# A helical minibinder on an outer membrane protein

The surface we are looking at is a sheet of neighbouring strands, rich in leucine, valine, alanine and phenylalanine, with some polar and charged residues among them and in the adjoining loops. It belongs to an outer membrane protein from Kordiimonas, and our sequence may be just one domain of it.

Here is the target: MKNTIIAIASAAFLSSVAVADDTKKFDGAFAGVEAGYADFGAADAFIYGAEAGYRKQFNNNVVVGIEGTFTGVDLNGVDFLWSTTLTAGRTFGTNNDHLLFLGAGLAQINTDFGSSEAFKTDLGYEYALENGFSVRVKATTYDFDDFQTTAGISYRF

And here is the starting binder, 77 residues long: DDDDDDDDDEILRAVLRLMIAVAKAFYKIKPSKNSPKGIFIRLHFSALYIIFADLGDEFPDEFEEFKELYDDFFKRN

Folding the sequences together gives this model.
């Protein structure tokens, strides 16, 4: 029914105006999955993993946070990679539903020969959907060299 | 909470200082301009400048430090 659709849209608009939580699209705990591609110079690999973290979105729409990842690498001799990253970003758009962010952190790369540590640097973009999900793309370097690009979907609790 | 503003400022200051330190490390690297690393480095500098755009008055020492690096980076490129 058209009248039901109009009433639902009006309630959603009023809810958006009245609810402070809705205005901070990137605040709080989140978790998601990602997949992508890593270039290790002489070799490249598909990667896939999970992410989780916590972000604080300030009233001026700067967003800072901490994010952990656990990543599988489709490359012989590499078992998995995990990381911890501090992030800083800023929202934009009329609904503050676009996020540009940078990250810096540490990763541990677990291989057949033991583990290695690397400095991790991220540049990313995230778009918040209405239902608490978001989509992300992220470019990452390890030790200011090896290049990785991922895309993912996350949920904000 | 009344104390949230002071804690928020110190968290944000620490993260901004980390991002400046990363920018300094990138400044030392001279990759091909159109390589994936070259593009990443330019985007890192540009994104950090955008993040600082509304924070320069609140964090003047950090902003001045980054602005000098930013201006020099893009002058040489």
């Amino acid at each position: 029914m058209k009248n039901t659709i109009i009433a639902i849209a009006s309630a959603a608009f009023l809810s958006s105006v009245a609810v402070a939580d809705d205005t901070k699209k990137f605040d709080g705990a989140f978790a998601g999955v990602e997949a992508g591609y890593a270039d290790f110079g002489a070799a490249d690999a598909f990667i896939y993993g999970a992410e989780a973290g916590y972000r604080k979105q300030f009233n001026n729409n700067v967003v800072v946070g901490i994010e952990g990842t656990f990543t599988g690498v489709d490359l012989n001799g590499v078992d998995f990679l995990w990381s911890t990253t501090l992030t800083a970003g800023r929202t934009f758009g009329t609904n503050n539903d676009h996020l540009l962010f940078l990250g810096a952190g540490l990763a541990q790369i677990n291989t057949d020969f033991g583990s290695s540590e690397a400095f991790k640097t991220d540049l990313g973009y995230e778009y918040a959907l209405e239902n608490g999900f978001s989509v992300r793309v992220k470019a990452t370097t390890y030790d200011f060299d090896d290049f990785q690009t991922t895309a993912g979907i996350s949920y904000r609790f | 909470d009344d104390d949230d503003d002071d804690d928020d400022d110190e968290i944000l200051r620490a993260v901004l200082r980390l991002m400046i330190a990363v920018a300094k490390a990138f400044y030392k690297i001279k990759p091909s301009k159109n390589s994936p690393k070259g593009i990443f480095i330019r985007l890192h500098f540009s994104a950090l400048y955008i993040i600082f755009a509304d924070l320069g008055d609140e964090f003047p020492d950090e902003f001045e430090e980054f602005k000098e690096l930013y201006d020099d980076f893009f002058k040489r490129n």

Every structure and binding outcome that follows comes from a computational prediction, and none has been measured.

The binder lays two helices across the sheet. Each design changes the best sequence so far, which we call the template.

## Where the two helices meet the strands

We begin with L18M, M19I, L43I and L55R, and the design is far inferior by the score. In the template, the binder's Leu18 rests on target Leu86 and its Met19 on Leu102 and Gly103, while Leu43 and Leu55 in the second helix meet target Leu123 and Val62. The variant cannot be placed reliably, so we have no new contacts to read. A charged arginine beside a valine is one possible cause.

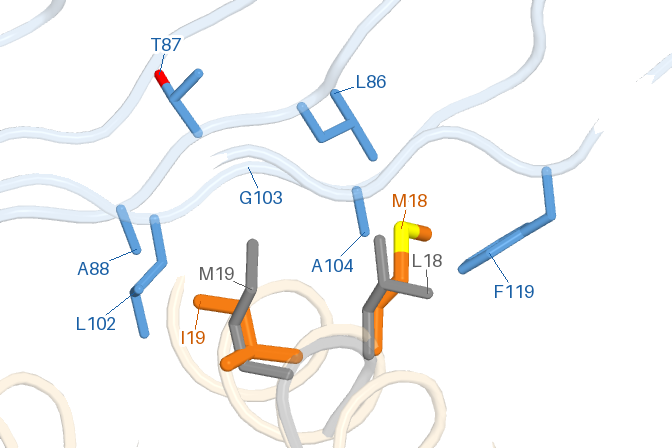
M19I and L18M laid onto the template's pose, with old side chains gray, new ones orange, and target residues including Leu86, Leu102 and Phe119 blue. Here and below, any dashes link polar atoms that lie close in one sampled model; the description keeps to bonds found in a majority of the models.

Next come D8Y, A25V, K37E and L48A, a large predicted loss. The original binder residues touch target Phe58, Phe144, Asp145 and Leu102, respectively. Again there is no trustworthy pose, but K37E puts an acid where lysine makes a salt bridge with target Asp145, which plausibly turns attraction into repulsion.

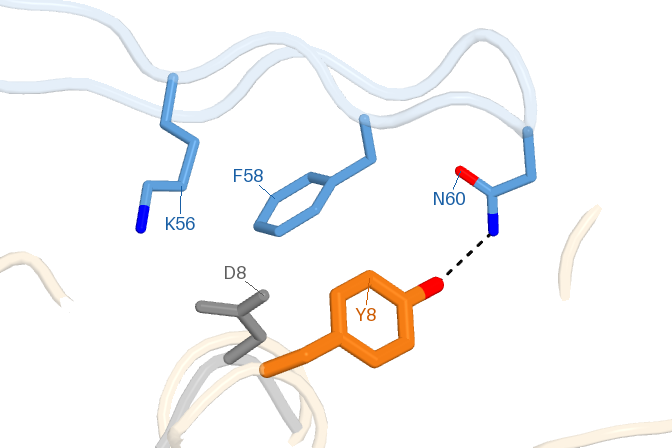
D8Y beside target Lys56, Phe58 and Asn60.

With I11Q, V15P, F40L and A47N, the binder is predicted to bind far more weakly, and its placement is uncertain. In the template, Ile11 grazes target Val64, Val15 meets Ala88, Ala47 faces Leu100 and Leu102, and Phe40 covers a broad patch including Leu123, Thr141 and Phe147. Proline may disrupt the first helix, leucine may underfill that patch, and the amides may suit greasy neighbours poorly.

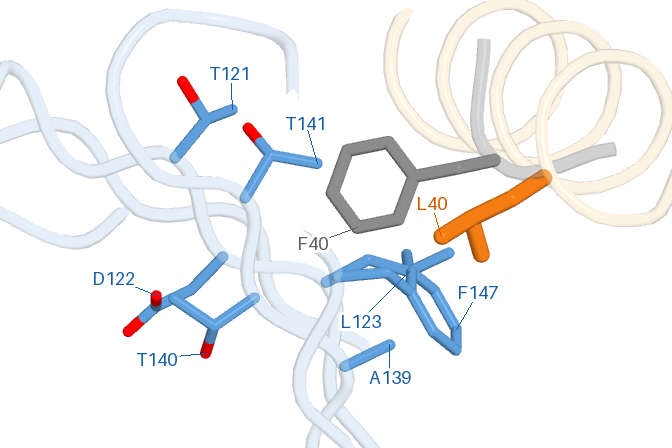
F40L laid onto the template's pose, near target Thr121, Leu123, Thr141 and Phe147.

The combination V15I, M19L, D54S and L55V underperforms badly in silico. It reshapes hydrophobic side chains facing target Ala88, Leu102 and Val62, and removes binder Asp54's salt bridge to target Arg90. Without a dependable pose, we cannot say which matters.

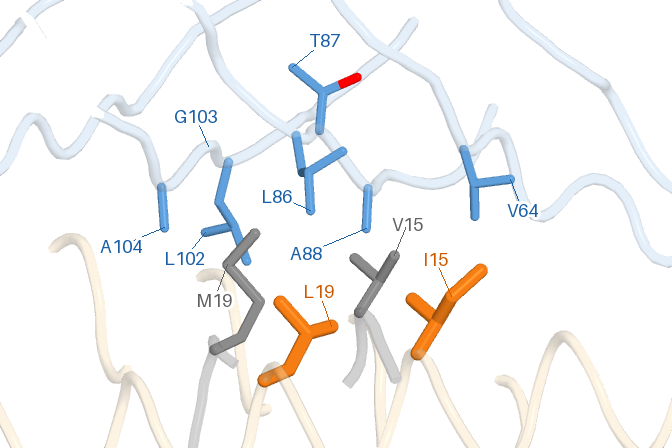
M19L and V15I near target Val64, Leu86, Ala88 and Leu102.

Now a single change, F26L, which is expected to hurt greatly. Binder Phe26, late in the first helix, lies against target Thr121 and Phe144, and with leucine no convincing complex emerges. Since leucine is also hydrophobic, we can infer that the ring's size or flat shape matters.

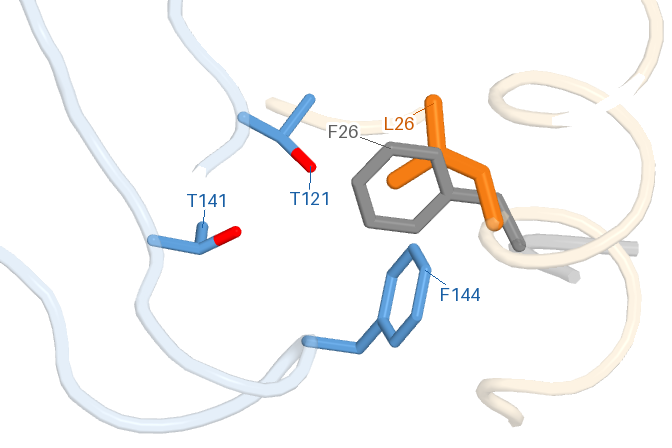
F26L laid onto the template's pose, beside target Thr121, Thr141 and Phe144.

M19Y, I29F, L43I and H44M together bring a large predicted loss. In the template, Met19 and His44 both touch target Leu102, Ile29 meets Phe144, and Leu43 meets Leu123. The new rings may crowd the interface, though the variant's position is too uncertain to check.

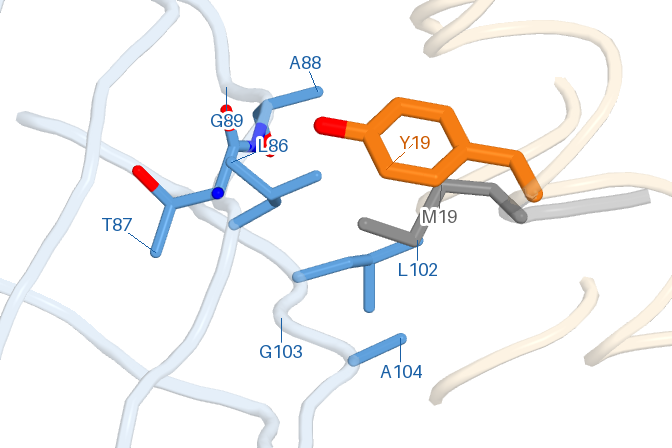
M19Y laid onto the template's pose, among target Leu86, Ala88, Leu102 and Gly103.

The pair L12Y and M19T is far inferior by the score, also without a reliable pose. Binder Leu12 normally sits against target Phe58 and Val62, where tyrosine may be too bulky. Threonine probably lacks methionine's reach toward target Leu102 and Gly103. Our template is still the starting sequence.

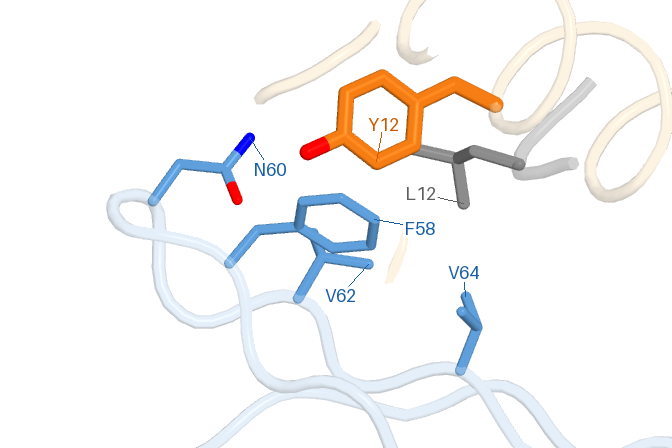
L12Y beside target Phe58, Asn60, Val62 and Val64.

## Around target Leu102 and the Asn60 loop

H44Y, on its own, is predicted to bind more tightly. Histidine at this position in the second helix touches target Leu102, whereas tyrosine keeps that contact and also reaches Thr121. The larger ring seems to span the neighbouring strands better. This design becomes the template.

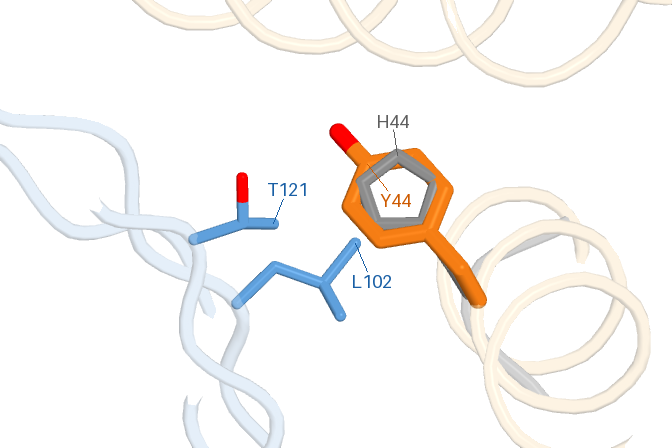
H44Y with target Leu102 and Thr121.

Adding D4Y, V22S, A25E and A47T gives a predicted gain. Binder Asp4 has no steady partner, but Tyr4 leans on target Phe58 and hydrogen bonds to Asn60, while the binder's Asp3 picks up hydrogen bonds to target Asn59. Binder Glu25 and Thr47 keep their predecessors' partners. Ser22 only brushes target Phe119, which valine contacts more fully, and binder Phe40 loses target Thr121. The newly anchored N-terminal loop is an attractive explanation, but no change is isolated. All four carry forward.

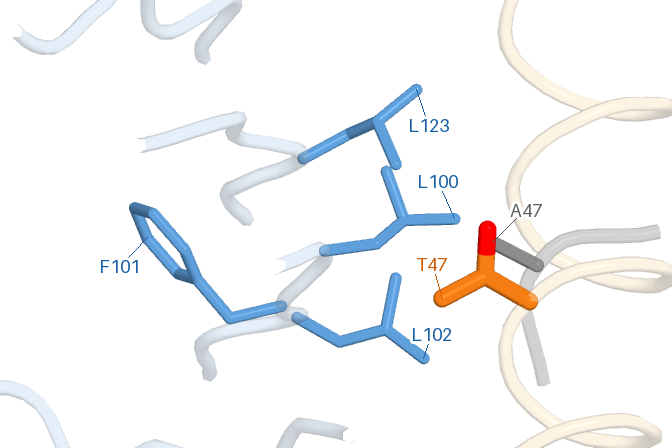
A47T near target Leu100, Leu102 and Leu123.

## Target Arg90 and the patch around Thr121

Y4D, F26L, Y44F and D54S, taken together, underperform by a wide margin in silico. Binder position 4 lets go of target Phe58 and Asn60. Binder Leu26 and Phe44 both lose target Thr121, although Phe40 regains it. Binder Ser54 replaces the salt bridge to target Arg90 with a hydrogen bond. Given its earlier result alone, F26L is a likely contributor.

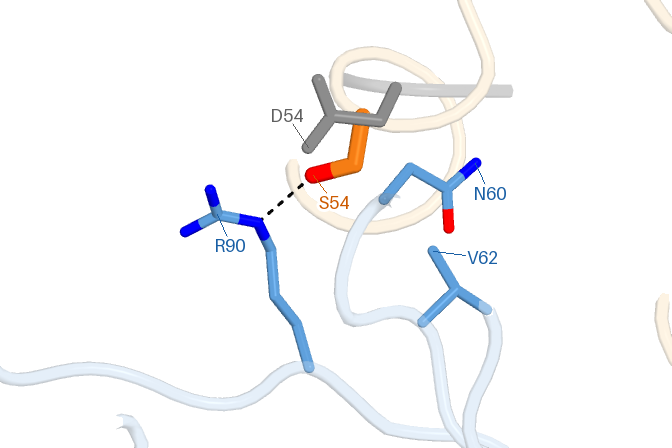
D54S beside target Asn60, Val62 and Arg90.

L12I, K37H, I50T and D54S come out about level by the score, so the template stays. Binder Ile12 loses target Val64, and Thr50 only skims Arg90. Binder His37 trades a salt bridge for hydrogen bonds to target Asp145 and also touches Phe147, while Ser54 makes a similar trade at Arg90. Either these contacts matter little, or gains offset losses.

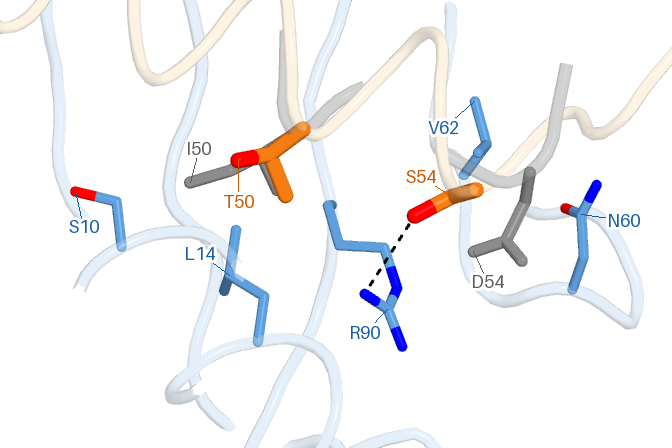
D54S and I50T near target Asn60, Val62 and Arg90, with the old binder laid onto the new pose.

Now take just Y44F and D54S: this design is superior by the score and becomes the template. Binder Phe44 holds both target Leu102 and Thr121, so the tyrosine hydroxyl appears dispensable. Binder Ser54 hydrogen bonds to target Arg90 and keeps the backbone hydrogen bond to Asn60. Elsewhere, binder Phe40 gains target Thr121 and Asp122, while Leu12 loses Phe58 and Asp3 loses a hydrogen bond to Asn59. Closer seating of the rings may explain the gain, though we cannot credit either change alone. The earlier design with this pair also carries Y4D and F26L, so its loss traces to one or both of those.

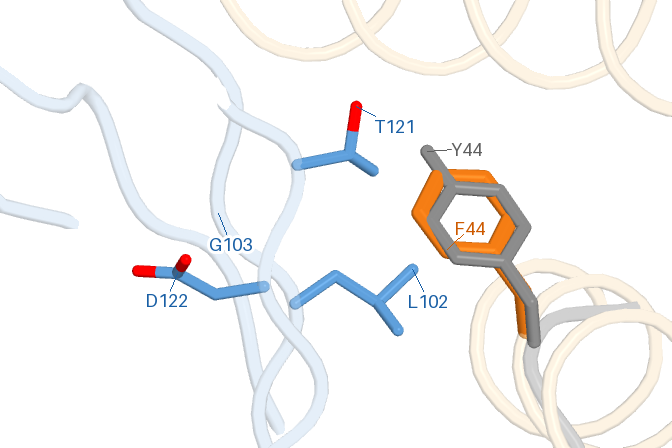
Y44F with target Leu102, Gly103, Thr121 and Asp122.

## The first helix and its flanking loops

With Y4A, V15L, S22I and F26I, binding is predicted to be much weaker. Binder Leu15 adds a contact with target Val64, and Ile22 settles against Ala104. But binder Ala4 holds neither Phe58 nor Asn60 of the target, Ile26 misses Thr121, and the binder's Leu18 and Met19 shed contacts too. Extra aliphatic bulk apparently cannot make up for the missing rings, and may itself displace its neighbours.

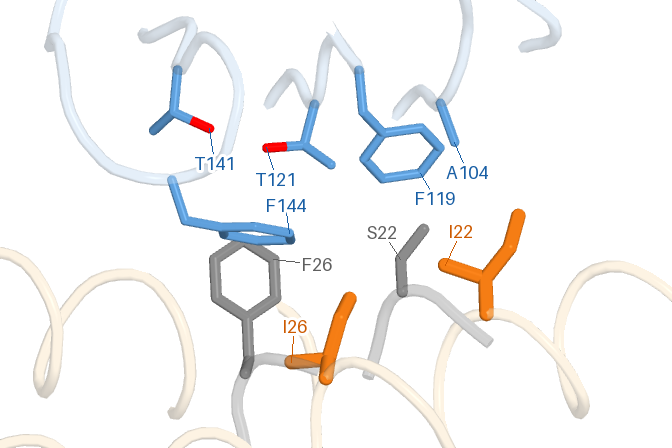
F26I and S22I near target Ala104, Phe119, Thr121 and Phe144.

The set Y4D, F26L, S32D and L55V is expected to hurt severely. Binder position 32 has no steady contact before or after, and Val55 still meets target Val62. The clearer differences are familiar ones: the binder loses its Tyr4 anchor, and Leu26 keeps target Phe144 but falls short of Thr121. Binder Val15 and Leu18 also lose target Leu86 and Phe119, respectively, suggesting a less well seated first helix.

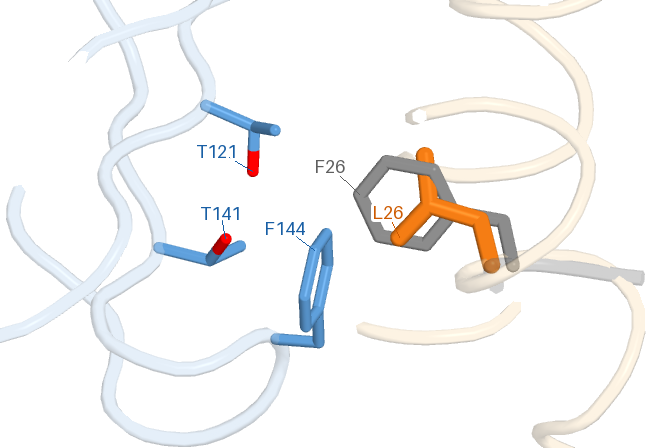
F26L beside target Thr121, Thr141 and Phe144.

V15I alone leaves predicted binding essentially unchanged. Isoleucine keeps valine's contact with target Leu86 and extends to Val64. There seems to be room for the extra carbon but no clear reward, and the change is not kept.

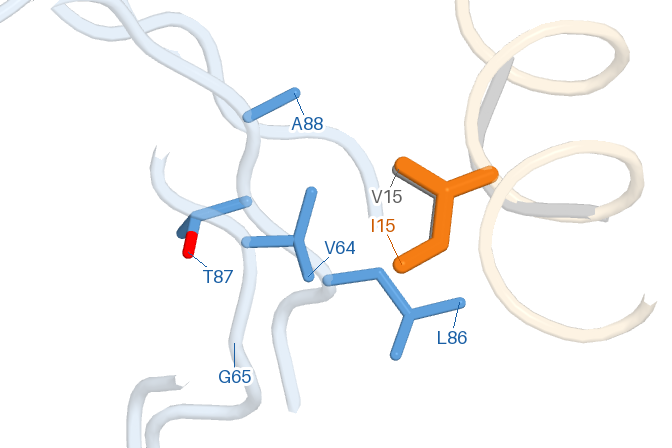
V15I among target Val64, Leu86 and Ala88.

D1S performs on a par with the template in silico and is not carried forward. Neither aspartate nor serine at the binder's tip makes steady contact with the target, which fits a neutral result.

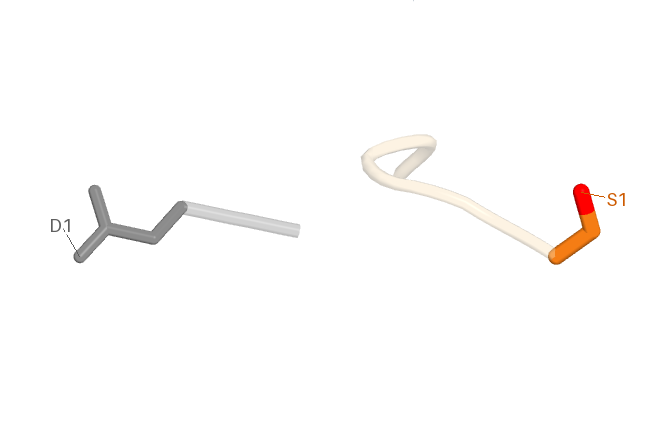
D1S, with the old binder laid onto the new pose and no target residue close enough to draw.

## The interface as a whole

The best design overall comes from the Y44F and D54S step, and differs from the start by D4Y, V22S, A25E, H44F, A47T and D54S. It is far superior to the start by the score, and its interface is predicted with confidence.

Its sequence is: DDDYDDDDDEILRAVLRLMIASAKEFYKIKPSKNSPKGIFIRLFFSTLYIIFASLGDEFPDEFEEFKELYDDFFKRN

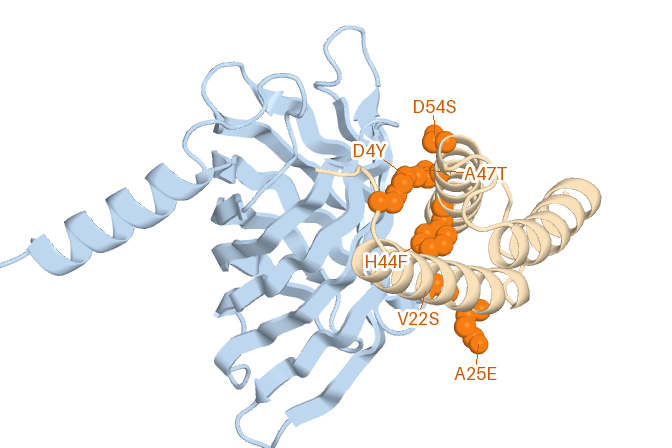
The whole final complex, with the target pale blue, the binder pale orange and side chains that differ from the start as orange spheres.

So what does this target want? The predictions favor aromatic rings gathered around target Thr121. Binder Phe26 links it to target Phe144, and Phe44 links it to Leu102, where tyrosine also improves on histidine. Binder Phe40 spreads across to target Leu123 and Phe147, though it is never changed alone.

Around these rings, the favored binder covers the strands with aliphatic side chains: Val15, Leu18, Met19, Leu43, Leu48, Ile51 and Leu55. Position 15 accepts isoleucine too. Every design replacing Met19 fares much worse, but always alongside other changes.

At the edges, the predictions favor binder Tyr4 against target Phe58 and Asn60, and polar partners for the target's charges: Asp8 for Lys56, Lys37 for Asp145 and Ser54 for Arg90, where a hydrogen bond appears sufficient.

The clearest thing to avoid is swapping the ring at binder position 26 for an aliphatic side chain. On the weaker evidence of combined changes, the predictions also argue against removing Tyr4, putting proline in the first helix, or facing target Asp145 with another acid.